The binder covers a patch of loops and strands on a (2Fe-2S)-binding protein from Chitinophagia. The surface mixes prolines, aromatic rings and other hydrophobic side chains with a few acidic ones.

Target: MTGIPMQWIKVAENSDALLFNAEQIAVVTVAGQSYCIGRYKEQLFGFAYRCPHAAVPLSDGYIDTHGNVVCPLHFYKFSIVSGRNVSGEGYFLKTWPVECRPDGIYLGLLFTPGPGEDPACG

Starting nanobody: QVQLVEYGGGSVQAGGYLRLSCVASGSLFGRLSMGWYRQAPGKERELVASITTKVYTDYADSVKGRFTISRDNAKNTVYLQMNSLKPEDTAVYYCAALLISPSGDEYWGQGTQVTVSS

A model of the two together, with the target as the first chain:
């Protein structure tokens, strides 16, 4: 992880331009790779598109009341904040920061760290 | 409010086949992830097969290639086709559903007995 620069990629003009499904999960594509953006308590969180266990799209699941995305196939739960497997099966969900800037919604990918910016999307 | 009712259980000789169906009441079927579980006497309940609202499936290793899960949204029904049955498949089979929503409500059928004799 260290030594890989994070890059900030604009994925939408604003939060209303994200195509959230009924479970408040949107899918964005950057360089041919899909990512999820979840909305939880008016904040945006970036996480992997596919469940690390069975590779089913997490956009087909839901975010529970505790901020965990739940895989619809085997119901494994992952914190959308940390990626930790809170149901304890020993997997890990990759997460990425989301920034709400005046000119758009940005996803921070493991290319370039942002210059000291804190996500304040809410 | 979902009620699940299983059909199609019974007794069959090893090498035979059965088809289970599970009918879900109400209007929520399109938002349900569905699965079949089984419990043999003295054993813990185990997942046999699951199917999402978008028709992704998975199976227990012990049934891969022999069992097929499918769903018919027009009939509010999920099926389990069980081929090449073995005595080890003897169990009560339960239909289960998970509502895709923040509450994550679970629904269970009452079960249907499958008995495979050698």
């Amino acid at each position: 992880m260290t030594g890989i620069p994070m890059q900030w990629i604009k994925v939408a003009e604003n939060s209303d331009a994200l195509l959230f499904n009924a479970e408040q999960i949107a899918v964005v594509t950057v360089a041919g790779q899909s990512y999820c953006i979840g909305r939880y308590k008016e904040q945006l969180f970036g996480f992997a598109y596919r469940c690390p266990h069975a590779a089913v799209p997490l956009s087909d699941g839901y975010i529970d009341t505790h901020g965990n995305v739940v895989c619809p196939l085997h119901f494994y739960k992952f914190s959308i904040v940390s990626g930790r497997n809170v149901s304890g099966e020993g997997y890990f969900l990759k997460t990425w920061p989301v920034e709400c800037r005046p000119d758009g919604i940005y996803l921070g990918l493991l290319f370039t760290p942002g210059p000291g910016e804190d996500p304040a999307c809410g | 409010q979902v009620q699940l009712v299983e059909y199609g259980g019974g007794s069959v000789q090893a090498g035979g086949y059965l088809r289970l169906s599970c009918v879900a009441s109400g209007s929520l079927f399109g938002r349900l992830s569905m699965g079949w579980y089984r419990q043999a006497p003295g054993k813990e309940r185990e997942l046999v097969a699951s199917i999402t609202t978008k028709v992704y499936t998975d199976y227990a290793d012990s049934v891969k290639g022999r069992f097929t899960i499918s769903r018919d949204n027009a009939k509010n029904t999920v099926y389990l086709q069980m081929n090449s049955l073995k005595p080890e498949d003897t169990a009560v089979y339960y239909c289960a559903a998970l509502l895709i929503s923040p509450s994550g409500d679970e629904y269970w059928g009452q079960g249907t007995q499958v008995t495979v004799s050698s």

Numbering runs sequentially along each chain, without an antibody scheme. All structures are models, and every verdict on binding is a prediction calculated from them, not a measurement.

The nanobody's CDR1 and CDR2 meet the target's loop from Pro72 to His74, with CDR2 also reaching Val56, Pro57 and Asp60. CDR3 lies against the target's Glu23, Gly61, Tyr62, Pro72 and Phe75. Each mutant is compared with the parent, the best nanobody so far.

## Smaller side chains

Leucine 28, threonine 52 and lysine 54 each go to serine, and isoleucine 100 to valine. Leu28 has no steady contact, Thr52 rests on the target's Pro72 and Leu73, Lys54 forms a salt bridge with its Asp60, and Ile100 nestles among its Glu23, Gly61, Tyr62 and Pro72.

Computed binding goes down sharply, and no reliable pose emerges. Losing charge and hydrophobic surface together may be too much.

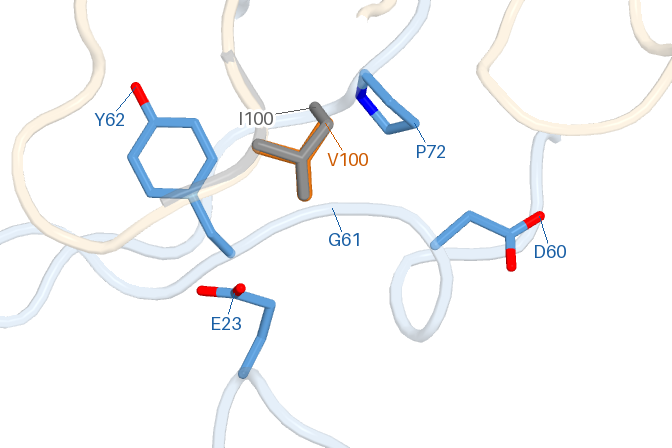
Isoleucine 100 to valine near the target's Gly61, Tyr62 and Pro72, with the old side chain gray, the new orange and the target blue. Each close-up shows one of several predicted models, with close polar atoms joined by dashes; some don't hold up in repeat predictions, and the text doesn't count them.

## Aromatics in CDR2 and CDR3

Threonine 52 and serine 101 go to tyrosine, tyrosine 56 to phenylalanine, and leucine 98 to tryptophan. Besides Thr52's contacts, this involves Tyr56 on the target's Val56 and Pro57, Leu98 on its Phe75, and Ser101 grazing its Glu23 and Tyr62.

The calculation strongly disfavors this mutant and cannot place it confidently. Crowding is plausible, but no single ring can be blamed.

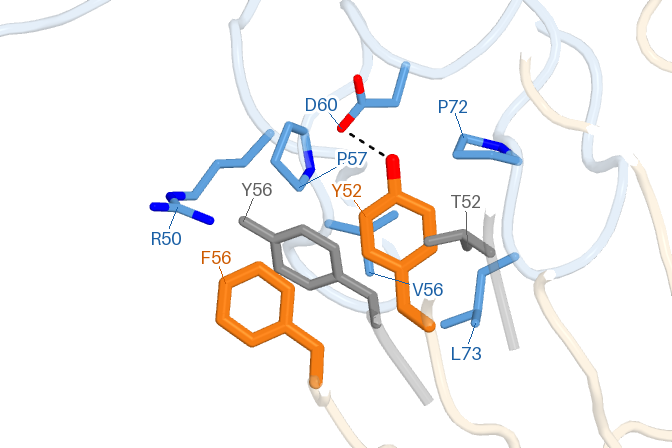
Tyrosine 56 to phenylalanine and threonine 52 to tyrosine, by the target's Val56, Pro57, Pro72 and Leu73.

## Serine at 52

Threonine 52 to serine removes a methyl group from the side chain lying on the target's Pro72 and Leu73.

The mutant is inferior by the score. Serine only brushes those residues, suggesting that the methyl supplies useful hydrophobic packing.

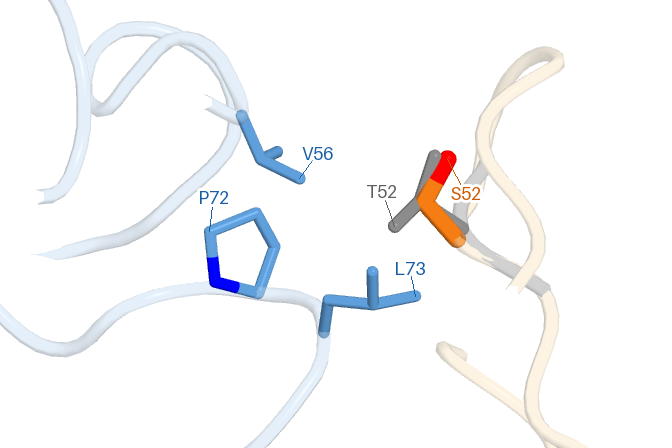
Threonine 52 to serine beside the target's Pro72 and Leu73.

## Greasier loops

Lysine 54 goes to leucine, tyrosine 56 to phenylalanine, threonine 57 to isoleucine, and glycine 104 to valine. Lys54 and Tyr56 hold the target's Asp60, Val56 and Pro57; Thr57 and Gly104 merely skim its Leu73 and Tyr62, respectively.

The set is predicted to be highly deleterious, with no dependable pose. Leucine cannot form the salt bridge, though that is only one suspect.

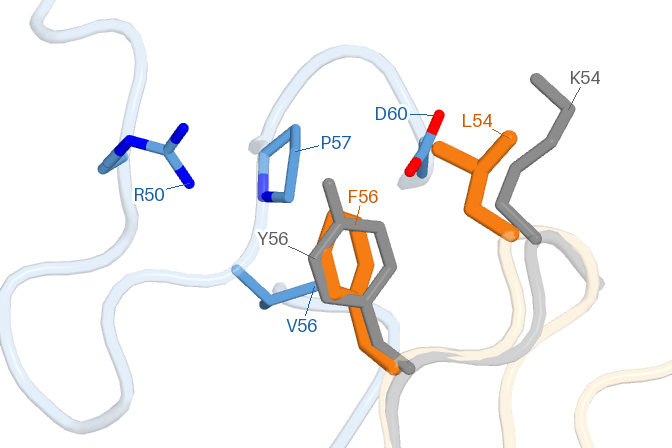
Tyrosine 56 to phenylalanine and lysine 54 to leucine, overlaid on the parent's pose near the target's Val56, Pro57 and Asp60.

## Leucine at 100

Isoleucine 100 to leucine moves a branch on the side chain tucked against the target's Glu23, Gly61, Tyr62 and Pro72.

Computed binding goes down steeply, leaving the pose uncertain. These residues are isomers, so shape probably matters here as well as hydrophobicity.

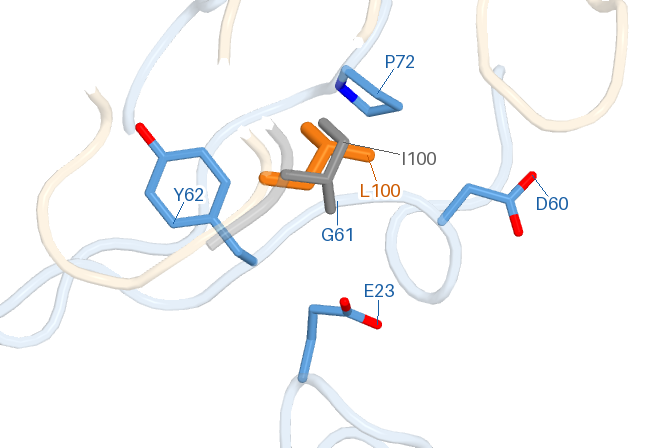
Isoleucine 100 to leucine near the target's Gly61, Tyr62 and Pro72.

## Glutamate at 100

Isoleucine 100 to glutamate brings a charge to the same spot, between the target's Tyr62 and Pro72.

This is far inferior by the score and yields no convincing complex. A carboxylate would be costly to bury, particularly near the target's acidic Glu23 and Asp60.

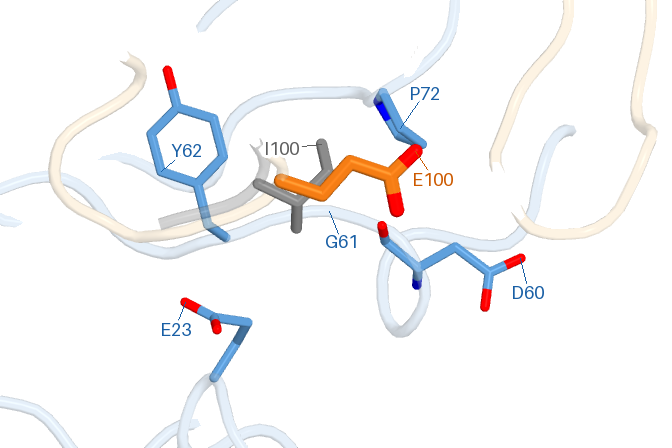
Isoleucine 100 to glutamate, overlaid on the parent's pose near the target's Glu23, Asp60 and Tyr62.

## Larger relatives

Threonine 52 goes to isoleucine, lysine 54 to arginine, tyrosine 56 to tryptophan, and leucine 99 to phenylalanine. The CDR2 residues cover the target's Pro72, Leu73, Asp60, Val56 and Pro57, while Leu99 hardly reaches its Tyr62.

The combination is heavily disfavored by the calculation, and its placement is unresolved. Arginine keeps the charge, so added bulk may be the trouble.

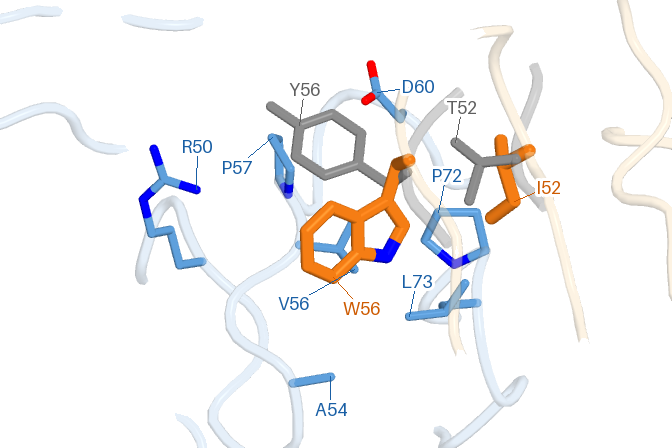
Tyrosine 56 to tryptophan and threonine 52 to isoleucine, overlaid on the parent's pose by the target's Val56, Pro57 and Leu73.

## Tyrosine at 98

Leucine 98 to tyrosine alters the side chain leaning on the target's Phe75.

Computed binding goes up, and this mutant becomes the parent. Tyr98 keeps the same partner, probably offering Phe75 a broader, aromatic surface.

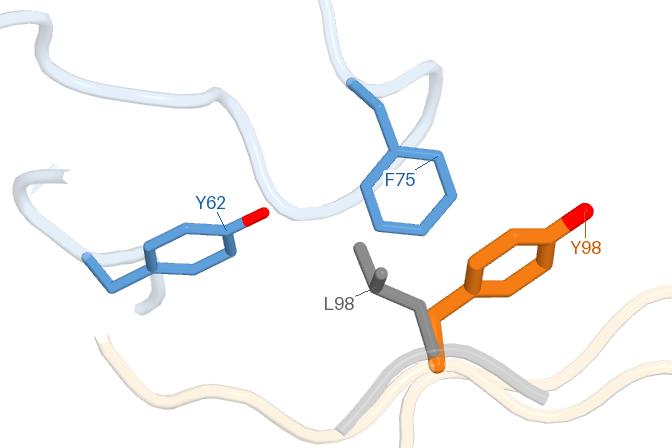
Leucine 98 to tyrosine with the target's Tyr62 and Phe75.

## Asparagine at 52

Threonine 52 to asparagine puts an amide where the binder meets the target's Pro72 and Leu73.

The change is predicted to be severely deleterious, and no trustworthy pose remains. Like serine, asparagine lacks the methyl, and its larger polar end likely suits this hydrophobic spot even less.

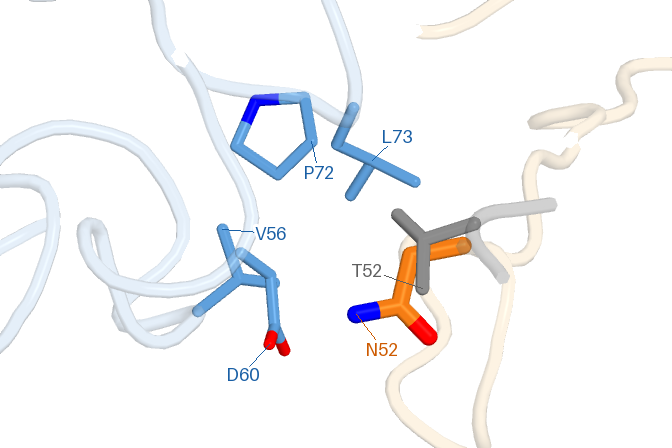
Threonine 52 to asparagine near the target's Pro72 and Leu73.

## Positions 33, 50, 101 and 102

Serine 33 goes to threonine, serine 50 to proline, serine 101 to asparagine, and proline 102 to alanine. Ser33 hydrogen-bonds to the target's Pro72 backbone and now also touches its Phe75. Ser50 skims the target's Leu73 and His74, while Ser101 and Pro102 hover near its Glu23 and Tyr62.

The mutant is superior by the score and takes over as parent. Thr33 keeps both interactions, and Pro50 settles on the target's Leu73, which the binder's Asp58 releases. Ile100 gains the target's Phe75, while Asn101 and Ala102 stay peripheral. Better packing may explain the gain, but the credit cannot be divided.

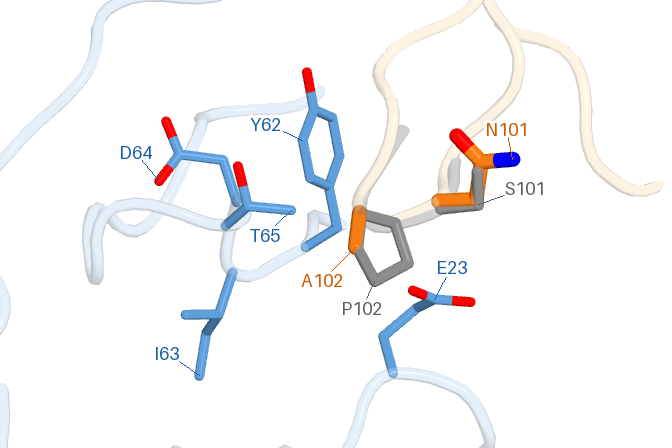
Proline 102 to alanine and serine 101 to asparagine, near the target's Glu23, Tyr62 and Asp64.

## Tryptophan at 57

Threonine 57 to tryptophan enlarges a residue that only grazes the target's Leu73.

Computed binding goes down dramatically, with no credible pose. So light a contact explains little; perhaps the big ring disturbs CDR2.

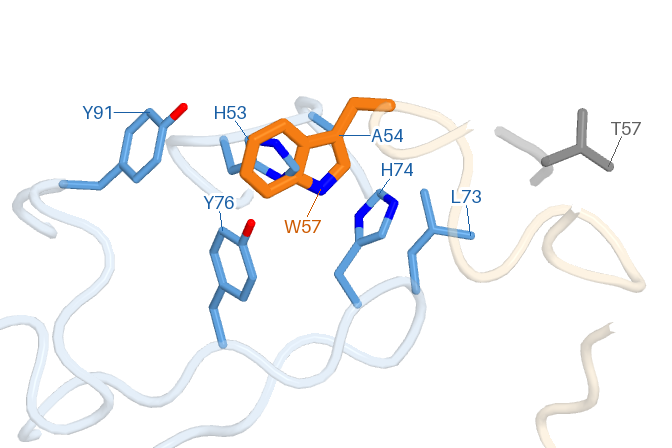
Threonine 57 to tryptophan, overlaid on the parent's pose near the target's Leu73 and His74.

## Reversions at 33, 50, 98 and 102

Threonine 33 and proline 50 return to serine, tyrosine 98 to leucine, and alanine 102 to proline. Thr33 and Tyr98 touch the target's Phe75, Pro50 its Leu73, and Ala102 sits at the rim.

The calculation disfavors this by a wide margin. Ser50 hydrogen-bonds to the target's Leu73 backbone and Leu98 adds its Tyr62, but Ser33 and Ile100 both lose Phe75. Thinner coverage of that ring may contribute. Only Asn101 distinguishes this mutant from the start, so it seems insufficient alone.

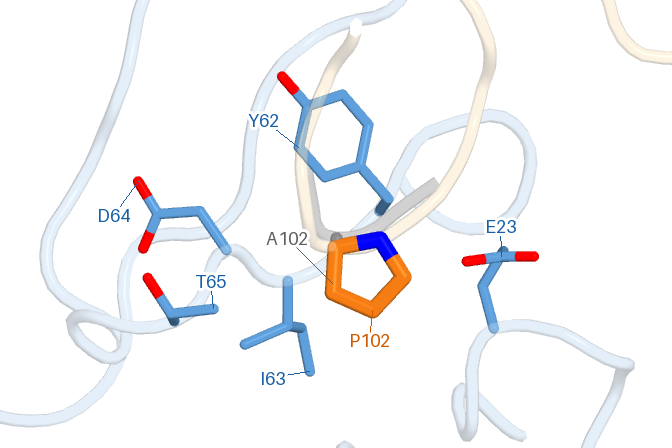
Alanine 102 to proline beside the target's Tyr62, Ile63, Asp64 and Thr65.

## Serines with leucine 98

Proline 50, threonine 52 and asparagine 101 go to serine, and tyrosine 98 to leucine. Pro50 and Thr52 share the target's Leu73, Tyr98 meets its Phe75, and Asn101 makes only glancing contact.

The result is much inferior by the score. Ser50 and Ser52 scarcely reach the target's loop, although Asp58 regains Leu73 and Leu98 still meets Phe75. That fits the earlier single mutants at 52 and 98.

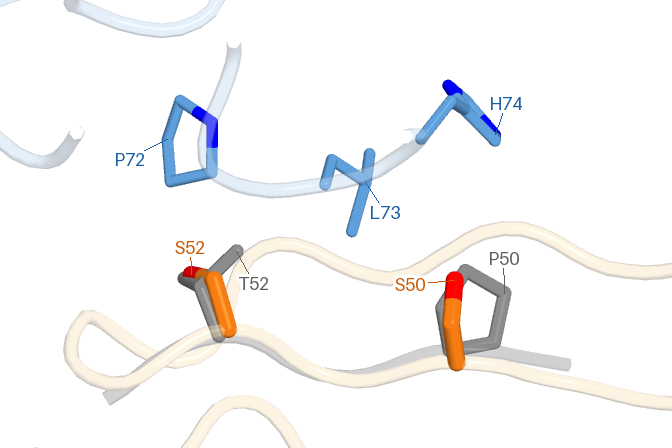
Threonine 52 and proline 50 to serine, by the target's Pro72, Leu73 and His74.

## Position 56 and the CDR3 tip

Tyrosine 56 goes to glutamine, isoleucine 100 to leucine, asparagine 101 to tyrosine, and alanine 102 to valine. Tyr56 covers the target's Val56 and Pro57, and Ile100 its Gly61, Tyr62, Pro72 and Phas75's ring; the others are peripheral.

Predicted to be strongly deleterious, the mutant finds no secure pose. Leu100 could suffice to explain this, given its showing alone.

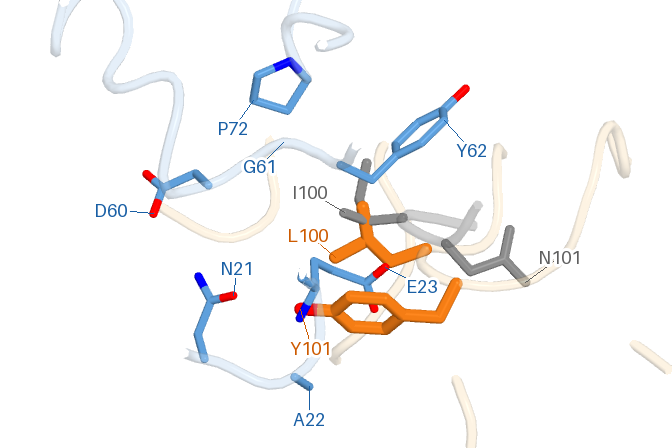
Isoleucine 100 to leucine and asparagine 101 to tyrosine, overlaid on the parent's pose near the target's Glu23 and Tyr62.

## Tryptophan at 58

Aspartate 58 to tryptophan replaces the side chain that touches and hydrogen-bonds to the target's His74.

Computed binding goes down a long way, and the pose becomes doubtful. Tryptophan cannot accept that hydrogen bond as aspartate can, and may not fit.

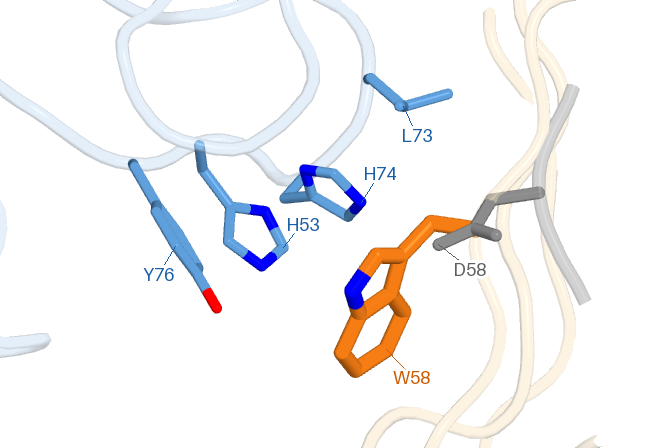
Aspartate 58 to tryptophan near the target's Leu73 and His74.

## Tyrosine at 33

Threonine 33 to tyrosine changes the residue bonded to the target's Pro72 backbone and resting on its Phe75.

The calculation strongly disfavors it, giving no reliable arrangement. Serine and threonine both hold a hydroxyl close to the main chain, whereas tyrosine's probably overshoots.

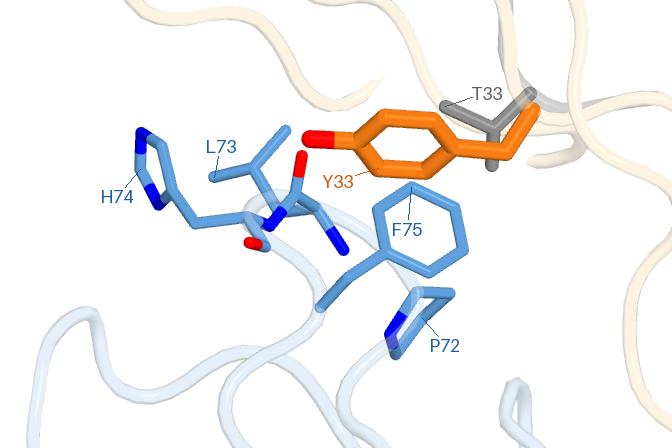
Threonine 33 to tyrosine, overlaid on the parent's pose by the target's Pro72 and Phe75.

## Proline at 102

Alanine 102 returns to proline, at a position brushing the target's Glu23 and its stretch from Tyr62 to Thr65.

This is predicted to be beneficial and becomes the parent. Pro102 touches just as lightly, and Ile100 loses the target's Phe75, so contacts do not explain the gain. Proline may stiffen CDR3.

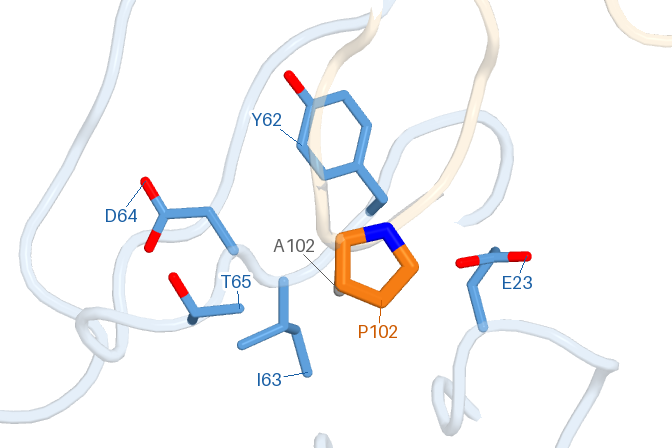
Alanine 102 to proline near the target's Glu23, Tyr62 and Asp64.

## Valine at 50

Proline 50 to valine swaps the residue sitting against the target's Leu73.

The mutant is inferior by the score, although valine keeps that contact. Proline's compact ring or backbone constraint may suit the position better than valine or serine.

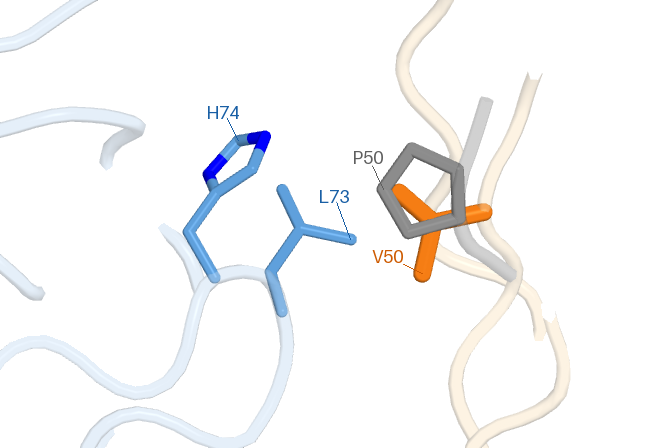
Proline 50 to valine beside the target's Leu73 and His74.

## Asparagine at 100

Isoleucine 100 to asparagine makes a polar residue of the one lying on the target's Gly61, Tyr62 and Pro72.

Computed binding goes down greatly. Asn100 keeps the target's Gly61 and hydrogen-bonds to its Asp60 backbone, but loses Tyr62 and Pro72. The new bond apparently cannot replace isoleucine's close hydrophobic fit.

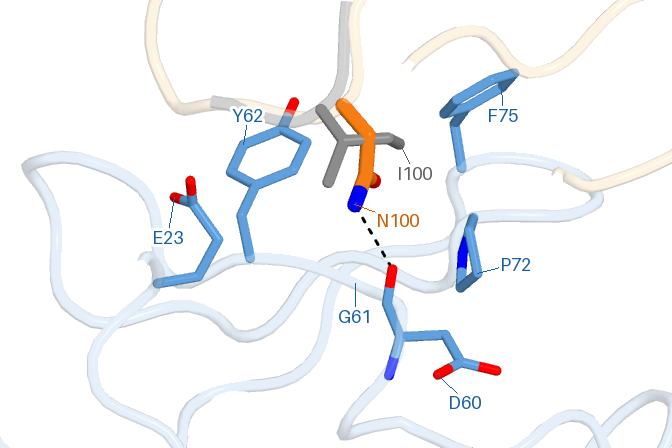
Asparagine replacing isoleucine 100, near the target's Asp60, Gly61, Tyr62 and Pro72.

## What the target wants

The best design carries serine 33 to threonine, serine 50 to proline, leucine 98 to tyrosine, and serine 101 to asparagine. It is far superior to the start by the score, with a confidently predicted interface.

Final nanobody: QVQLVEYGGGSVQAGGYLRLSCVASGSLFGRLTMGWYRQAPGKERELVAPITTKVYTDYADSVKGRFTISRDNAKNTVYLQMNSLKPEDTAVYYCAAYLINPSGDEYWGQGTQVTVSS

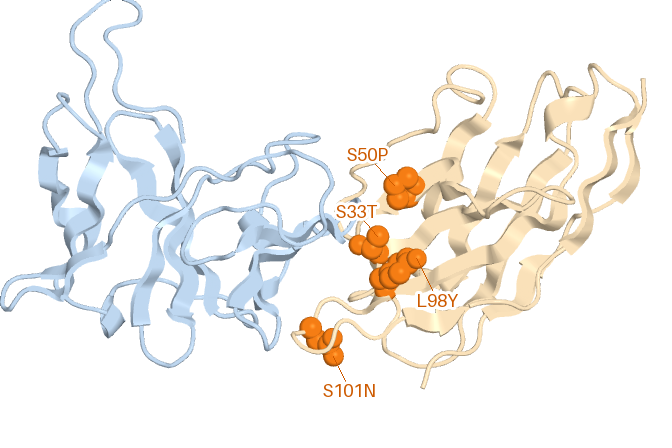
The final complex, with the target pale blue, the binder pale orange and side chains differing from the start as orange spheres.

The predictions favor closely fitted packing around the target's loop from Pro72 to Phe75. The binder's Ile100 fits against Gly61, Tyr62 and Pro72, its Thr52 and Pro50 cover Leu73, and its aromatic Tyr98 meets Phe75. Proline is preferred to alanine at binder position 102.

Polar anchors complete the modelled interface: the binder's Thr33 hydroxyl bonds to the target's Pro72 backbone, Asp58 to His74, and Lys54 pairs with Asp60. Lys54 and Tyr56, which covers the target's Val56 and Pro57, were changed only in groups, so their individual importance is less certain.

The calculations argue against bulky rings at binder positions 33, 57 and 58, against losing threonine's methyl at 52, and against polar or differently branched side chains at 100.